The binder covers a mostly helical surface of a DUF86 domain-containing protein from Euryarchaeota, where nonpolar side chains lie among charged and polar ones.

Target sequence: MIHTHPIRSEKIRFLLSEIDLSLSIIQDNLPVTDDYDEFINLGLLKDGLYKRLEYILQSIFDICAILNRDLKLGVPMNDDDIIGNLVKSGYLDPEMGELLKDMKGLRNILVHQYGKINDVLVFDVLKTQLNDISAISEHLNRIISTNHS

The starting design, a minibinder of 71 residues: QKPRFASREEEEQYYMRDAFKRLRAIGMGLASAMEKAIEYARAIREAGDDVDFEADLDEMIARLEEEMRRR

Co-folded model of the target and the binder:
Amino acid sequence: MIHTHPIRSEKIRFLLSEIDLSLSIIQDNLPVTDDYDEFINLGLLKDGLYKRLEYILQSIFDICAILNRDLKLGVPMNDDDIIGNLVKSGYLDPEMGELLKDMKGLRNILVHQYGKINDVLVFDVLKTQLNDISAISEHLNRIISTNHS
Amino acid sequence: QKPRFASREEEEQYYMRDAFKRLRAIGMGLASAMEKAIEYARAIREAGDDVDFEADLDEMIARLEEEMRRR
């Protein structure tokens, strides 16, 4: 079989499917109620929800980095360059760029701040903000779909 | 009506969640709203019993909302 797509396009599709799977796993395992005590008492399942959220966020930025290279947007020096190159080139509108900066900030909080205070806010993030992640995933998928290679 | 809390920790959690939700509702970015809410919870931990945190939070939200409209 002759390759009809770059190997990195297949890697991006894999990462998008992993984001969608991880969103589904979070939605299936998150307490239905707004009961923080139920959330904090999930034990290892809570750790799994944190890891899935972190994995989603990392996967988003891995895709953006691949797009920088595959679309020849330049060599980014950092995550802000990765987002900025996509906005400057027109692949992301400014509103999506701001959403990605939010996701970068969220990832940094998850990595660097630990303890019970984060549990309360992460519970609220998981209950209310997953639609933004879905919107990012859909936007990234559209970039791939309109850029056949 | 203001809720009664069994502990200062419970009070901190309540106002931290309330601050986060309200900051998000006025359009503050996710990471910024989380950091501001955590900062507010820390201030509650250090405050005396006489502070009206609901009123203080109302004032902060109103100020930030006005600042965001001017941009």
């Amino acid at each position: 079989m002759i390759h009809t797509h770059p190997i990195r396009s297949e890697k991006i599709r894999f990462l998008l499917s992993e984001i969608d799977l991880s969103l589904s796993i979070i939605q299936d395992n998150l307490p239905v109620t707004d009961d923080y005590d139920e959330f904090i008492n999930l034990g290892l399942l809570k750790d799994g929800l944190y890891k899935r959220l972190e994995y989603i966020l990392q996967s988003i930025f891995d895709i953006c980095a691949i797009l920088n290279r595959d679309l020849k947007l330049g060599v980014p020096m950092n995550d802000d360059d990765i987002i900025g190159n996509l906005v400057k080139s027109g692949y992301l509108d400014p509103e999506m760029g701001e959403l990605l900066k939010d996701m970068k900030g969220l990832r940094n909080i998850l990595v660097h701040q630990y303890g019970k205070i984060n549990d309360v806010l992460v519970f609220d993030v998981l209950k209310t903000q997953l639609n933004d992640i879905s919107a990012i995933s859909e936007h990234l998928n559209r970039i791939i779909s309109t850029n056949h290679s | 009506q203001k809720p009664r809390f069994a502990s200062r920790e419970e009070e901190e959690q309540y106002y931290m969640r309330d601050a986060f939700k309200r900051l998000r509702a006025i359009g503050m970015g996710l990471a910024s709203a989380m950091e501001k809410a955590i900062e507010y919870a820390r201030a509650i931990r250090e405050a005396g019993d006489d502070v009206d945190f609901e009123a203080d939070l109302d004032e902060m939200i109103a100020r930030l909302e006005e600042e965001m409209r001017r941009r």

All structures and binding effects described here come from computation, and none is an experimental observation. Each variant is made from the current lead, the best design so far, and compared with it. Changes are always to the binder.

What does glutamate in place of Asp18, in helix 1, do for the starting design?

Result: Predicted binding is essentially unchanged. The side chain lengthens and keeps its charge, but neither design can be placed reliably on the target, so there are no contacts to compare. The start remains the current lead.

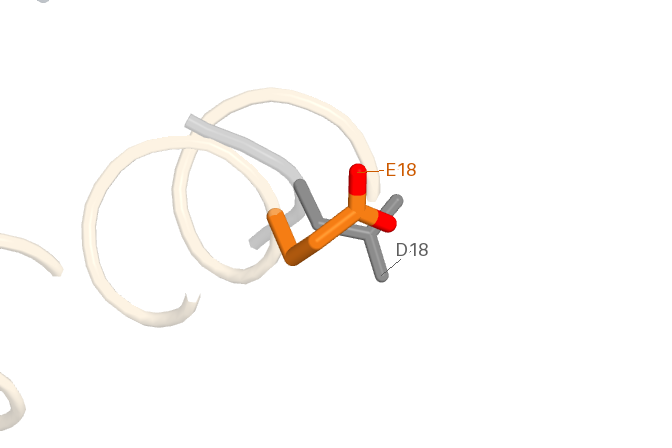
Glutamate in place of Asp18, with the old side chain gray and the new orange; target residues, blue in close-ups, are too distant to appear here. Throughout, dashed lines are the polar contacts of just the one model drawn; the description keeps to bonds found in a majority of the models.

How does threonine in place of Leu23, also in helix 1, fare?

Result: It ranks about the same and is not kept. The smaller, more polar side chain finds no consistent partner on the target.

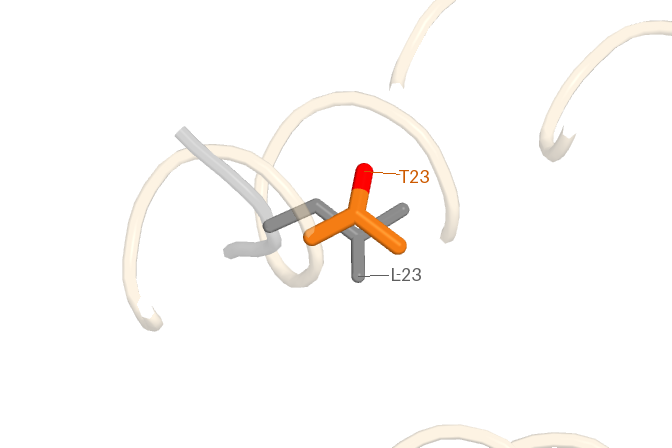
Threonine in place of Leu23, with no target residue near enough to draw.

What about threonine in place of Ile38 in helix 2, together with glutamate in place of Asp56 in helix 3?

Result: The variant ranks better and becomes the current lead. Where the earlier placement was uncertain, Thr38 now grazes the target's Leu121, while Glu56 makes no lasting contact. So little contact does not explain the gain, and neither change can be credited alone.

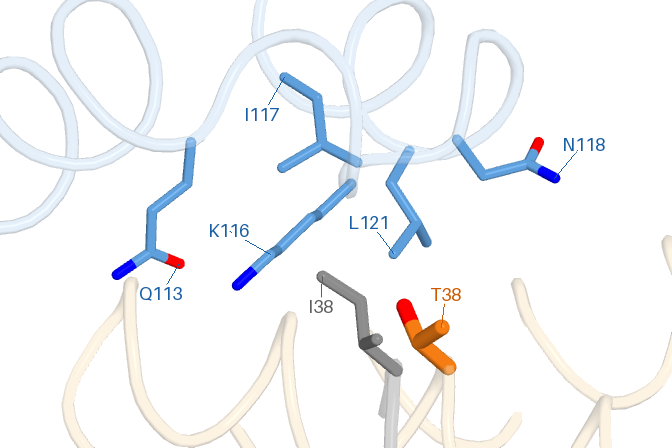
Threonine in place of Ile38, with target residues including Ile117, Asn118 and Leu121.

Does arginine in place of Lys21, in helix 1, make a difference?

Result: The ranking hardly moves, and Lys21 stays. Unlike the lysine, which has no regular partner, arginine forms salt bridges with the target's Asp34 and Asp124. However, the binder's Arg17 stops packing against Asp124, so the two arginines may be competing for one acidic patch.

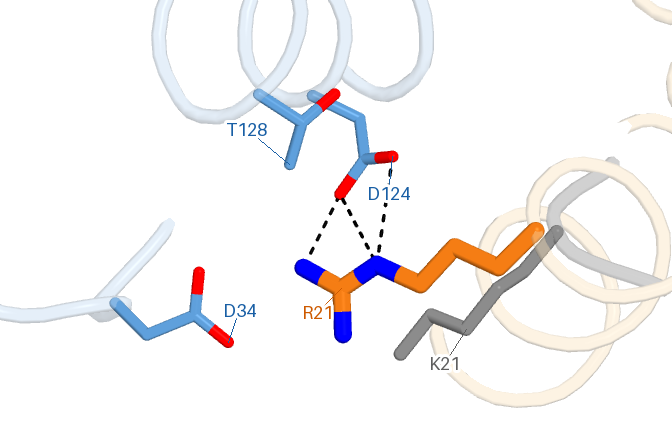
Arginine in place of Lys21, with target Asp34, Asp124 and Thr128.

What follows from valine in place of Gln13, in helix 1?

Result: Predicted binding is improved, and the change is carried forward. Glutamine rests against the target's Tyr36; valine keeps that contact and adds Val120, while the binder's Arg17 also reaches Tyr36. A compact nonpolar side chain probably suits these hydrophobic neighbours better than an amide does.

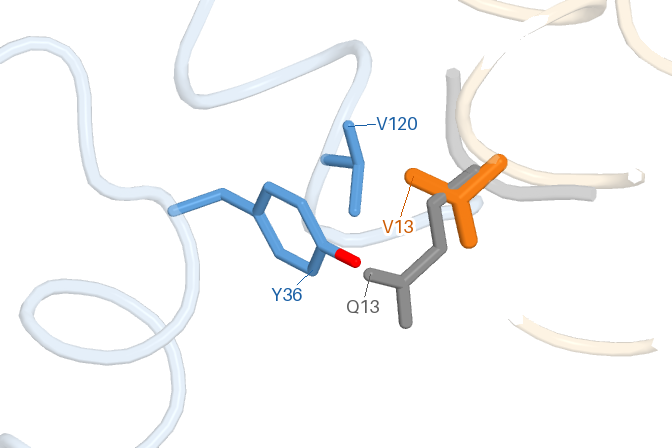
Valine in place of Gln13, with target Tyr36 and Val120.

How does the design respond to glutamine in place of Arg24, in helix 1?

Result: The two are about level, so Arg24 is retained. Glutamine preserves the hydrogen bond to the target's Gln129 but gives up the salt bridge to Asp102, and the binder's Met34 loses contact with target Val125. That salt bridge apparently contributes little.

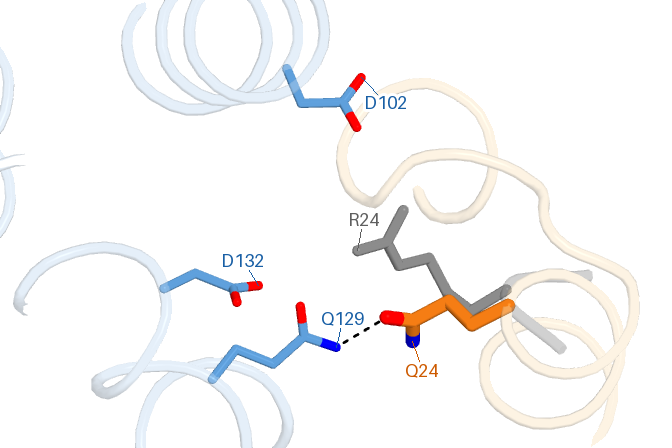
Glutamine in place of Arg24, with target Asp102, Gln129 and Asp132.

What happens with tyrosine in place of Met34, in helix 2?

Result: This variant ranks far worse and is dropped. Methionine nestles among the target's Leu106, Ile109, Leu121 and Val125. Tyrosine exchanges Leu106 and Val125 for Ile117 and a hydrogen bond to Asn118, and helix 1 loses contacts, including the salt bridge from Arg17 to target Asp124. The rigid ring probably cannot follow a surface that flexible methionine fits.

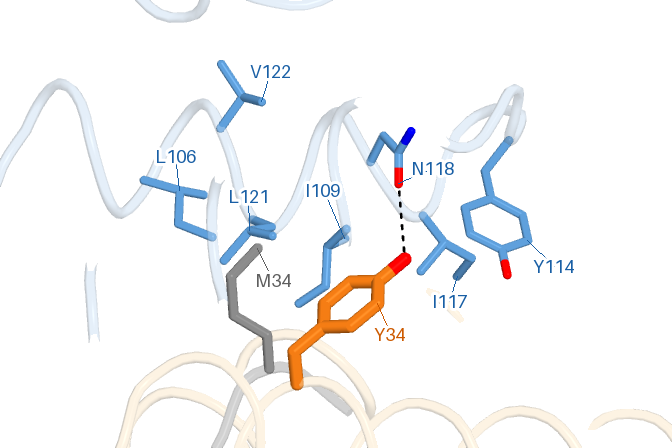
Tyrosine in place of Met34, with target residues including Leu106, Ile109, Ile117, Asn118 and Leu121.

And alanine in place of Met16, in helix 1?

Result: It is superior by the score, giving a new current lead. Methionine lies against the target's Val120 and Leu121, whereas alanine meets Ile117. The binder's Glu9 now packs against target Lys116, although Arg17 comes near the similarly charged target Lys127. A small side chain may let the helix settle more snugly.

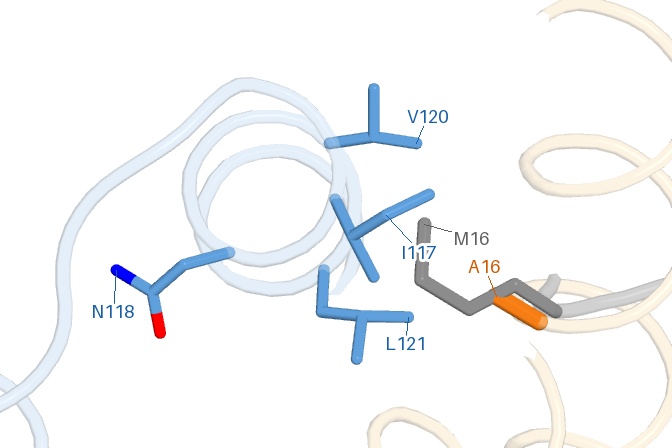
Alanine in place of Met16, with target Ile117, Asn118, Val120 and Leu121.

What is the effect of proline in place of the neighbouring Arg17?

Result: Predicted binding is greatly reduced, and Arg17 stays. Salt bridges to the target's Asp34 and Asp124 disappear along with packing against Tyr36, leaving only Val120. Proline also lacks the backbone amide hydrogen that a helix needs. Both losses probably count, and new contacts from the binder's Glu12 and Ala37 do not compensate.

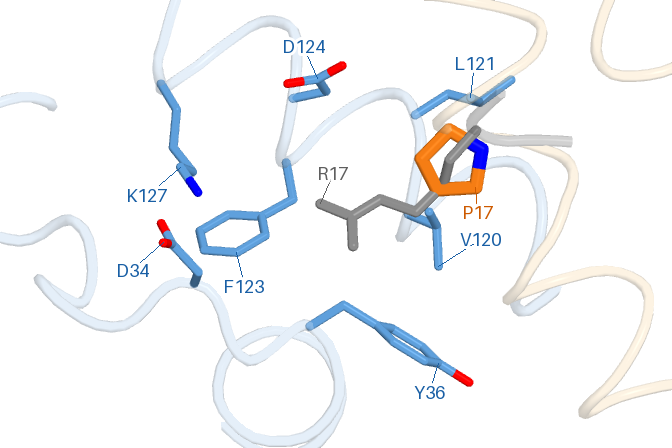
Proline in place of Arg17, with target residues including Asp34, Tyr36, Val120 and Asp124.

Where does leucine in place of Ala31, in helix 2, leave the design?

Result: The change is expected to hurt badly and is discarded. Alanine sits against the target's Gly105. Leucine also reaches Ile109, but the binder's Glu35 loses that residue and its Leu30 loses target Gln129. Glycine allows a neighbouring helix to approach closely, so extra bulk here plausibly acts as a wedge.

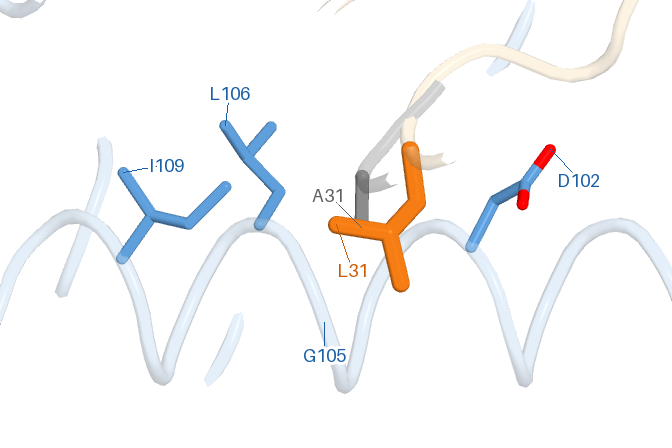
Leucine in place of Ala31, with target Asp102, Gly105, Leu106 and Ile109.

Does glutamate in place of Thr38, in helix 2, shift the ranking?

Result: Not appreciably, so threonine remains. It only brushes the target's Ile117 and Leu121, while glutamate leans more fully on Ile117. The position seems peripheral enough to accept either polar side chain.

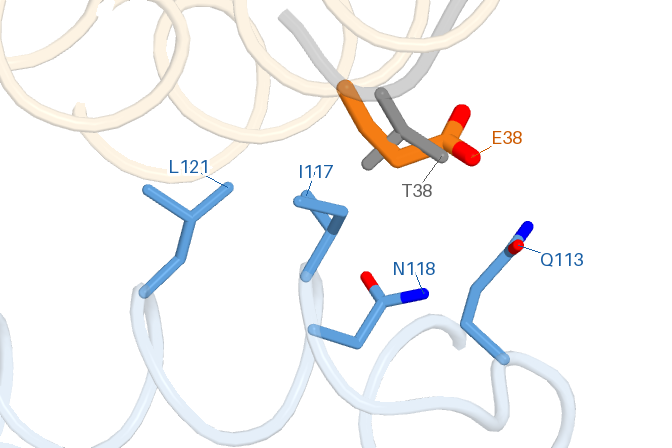
Glutamate in place of Thr38, with target Gln113, Ile117, Asn118 and Leu121.

What comes of leucine in place of Glu12 in helix 1, paired with serine in place of Gly29 in the following loop?

Result: The pair is far inferior by the score and is set aside. Before and after, position 12 just skims the target's Ile117 and position 29 its Asp102, so these contacts offer no explanation. The loop might need glycine's backbone freedom, but neither change is tested alone.

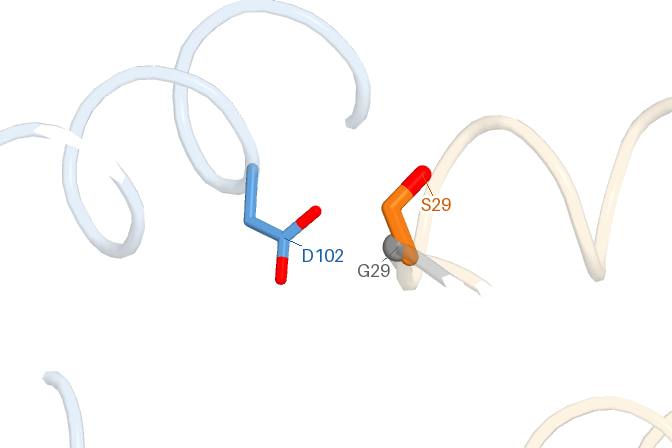
Serine in place of Gly29, with target Asp102.

How does proline in place of Ala16, in helix 1, compare?

Result: It ranks much worse, and alanine is kept. Packing against the target's Ile117 gives way to glancing contacts with Asn118, Val120 and Leu121. Although the binder's Ala37 gains a contact, its Glu9, Val13 and Arg17 stop packing against target Lys116, Val120 and Tyr36, respectively. Such widespread losses suggest a distorted or displaced helix.

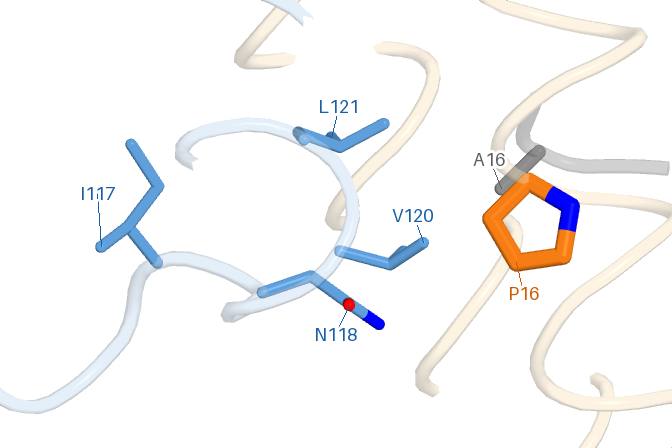
Proline in place of Ala16, with target Ile117, Asn118, Val120 and Leu121.

What about aspartate in place of Arg24 in helix 1, with tyrosine in place of Leu30 in helix 2?

Result: Predicted binding is reduced, and neither is adopted. Aspartate loses the hydrogen bond to the target's Gln129. Tyrosine keeps leucine's contacts and adds packing against target Asp102, Met103 and Leu106. The cost could come from the lost bond, from negative charge near an acidic surface, or from the ring's bulk.

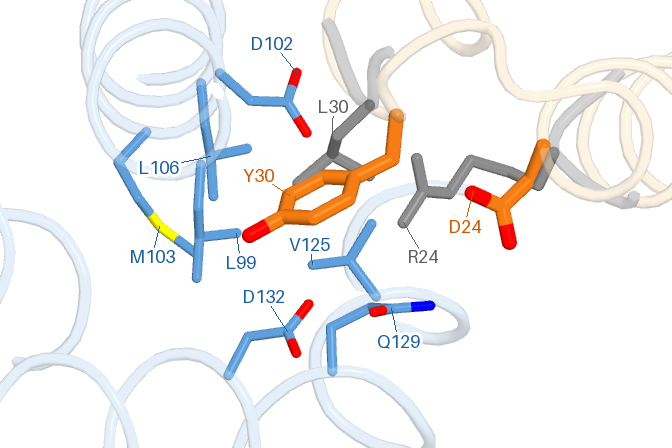
Tyrosine in place of Leu30 and aspartate in place of Arg24, with target residues including Asp102, Met103, Leu106 and Gln129.

How do tyrosine in place of Phe20 in helix 1 and isoleucine in place of Thr38 in helix 2 fare together?

Result: They are expected to hurt considerably and are left behind. Tyrosine meets the target's Leu121 and Asp124 as phenylalanine does, and isoleucine presses more fully than threonine on Ile117 and Leu121. The binder's Arg17 shifts its packing from target Tyr36 to Asp124, and its Lys21 gains a salt bridge to target Asp34. Burying a hydroxyl or crowding position 38 might be responsible, but the contacts do not settle it.

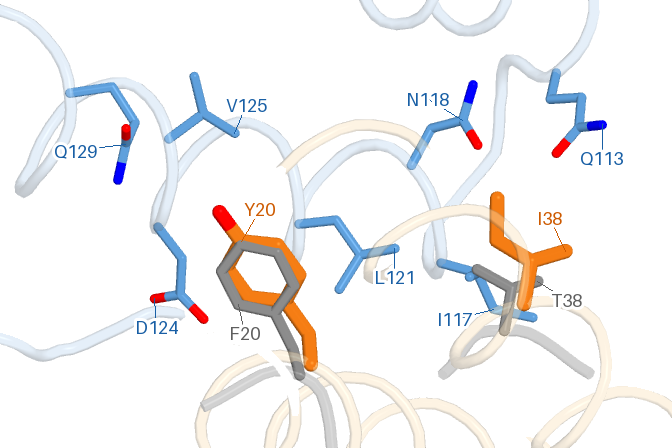
Tyrosine in place of Phe20 and isoleucine in place of Thr38, with target residues including Ile117, Leu121 and Asp124.

What if the binder has methionine in place of Phe20 and lysine in place of Leu30?

Result: Predicted binding is about unchanged, and the current lead stands. Lysine retains leucine's contacts while adding salt bridges to the target's Asp102 and Asp132 and a hydrogen bond to the Gln129 backbone. Methionine keeps target Leu121 but loses Asp124. Elsewhere, the binder's Arg17 parts from target Asp34, and its Met34 from target Leu106 and Val125. Gains and losses may cancel.

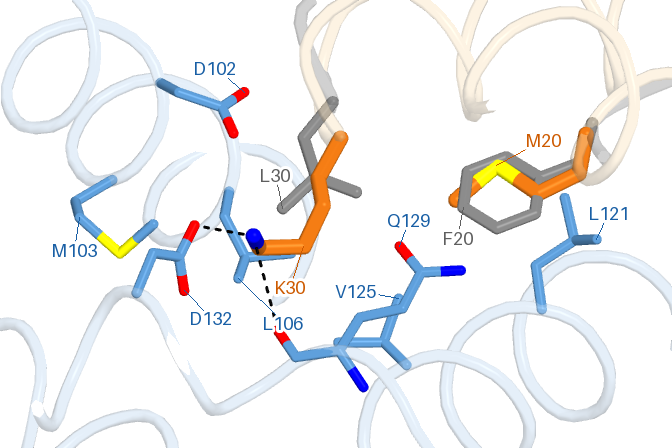
Lysine in place of Leu30 and methionine in place of Phe20, with target residues including Asp102, Leu121, Gln129 and Asp132.

What does leucine in place of Glu9 in helix 1 do alongside methionine in place of Ala31 in helix 2?

Result: The variant ranks worse and is not kept. Leucine still touches the target's Lys116 but cannot form glutamate's salt bridge. Methionine spreads beyond target Gly105 to Asp102, Leu106 and Ile109, while the binder's Arg17 and Leu30 lose their packing against target Tyr36 and Gln129, respectively. The missing charge pair, the bulk at position 31, or both could be the cause.

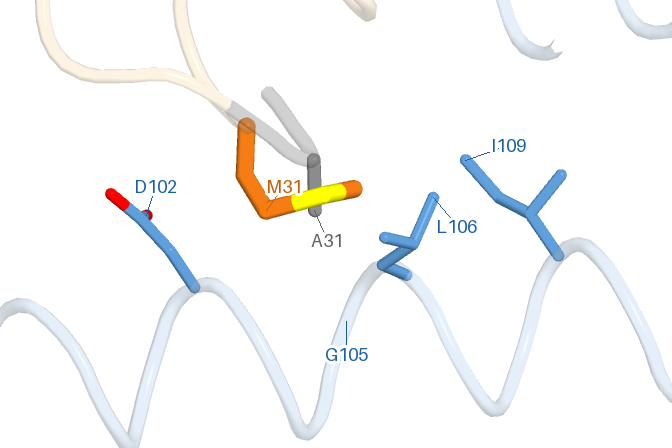
Methionine in place of Ala31, with target Asp102, Gly105, Leu106 and Ile109.

The best design overall has valine in place of Gln13, alanine in place of Met16, threonine in place of Ile38 and glutamate in place of Asp56. It ranks far better than the start, and its interface is predicted with confidence.

Final sequence: QKPRFASREEEEVYYARDAFKRLRAIGMGLASAMEKATEYARAIREAGDDVDFEAELDEMIARLEEEMRRR

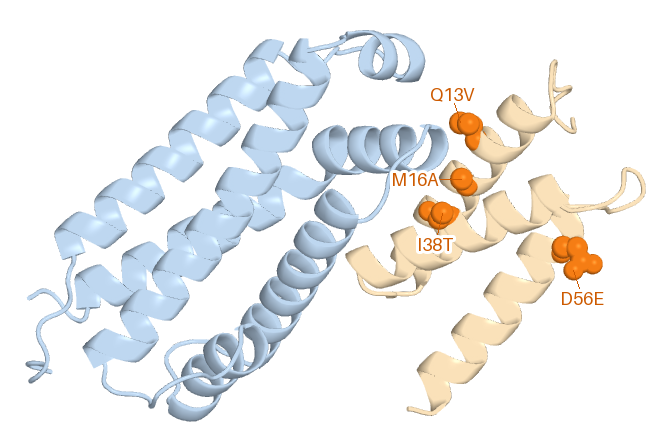
The whole final complex, with the target pale blue, the binder pale orange and side chains that differ from the start as orange spheres.

Against this target, the predictions favor two binder helices covering the nonpolar patch of Leu106, Ile109, Ile117, Val120, Leu121 and Val125. On helix 1, that means a compact hydrophobic residue at 13, a small one at 16, and arginine at 17 to pair with the target's Asp34 and Asp124. The binder's Glu9, Phe20 and Arg24 meet target Lys116, Leu121 and Gln129, respectively, though glutamine serves about as well at 24.

On helix 2, the predictions favor alanine at 31, opposite the target's Gly105, and flexible, nonpolar methionine at 34. The binder's Leu30, Glu35 and Ala41 extend the packing, and position 38 accepts threonine or glutamate. The things to avoid are proline at 16 or 17, bulk at 31 and a tyrosine ring at 34. Extra salt bridges bring no clear predicted gain in these variants, where they come with the loss of existing contacts.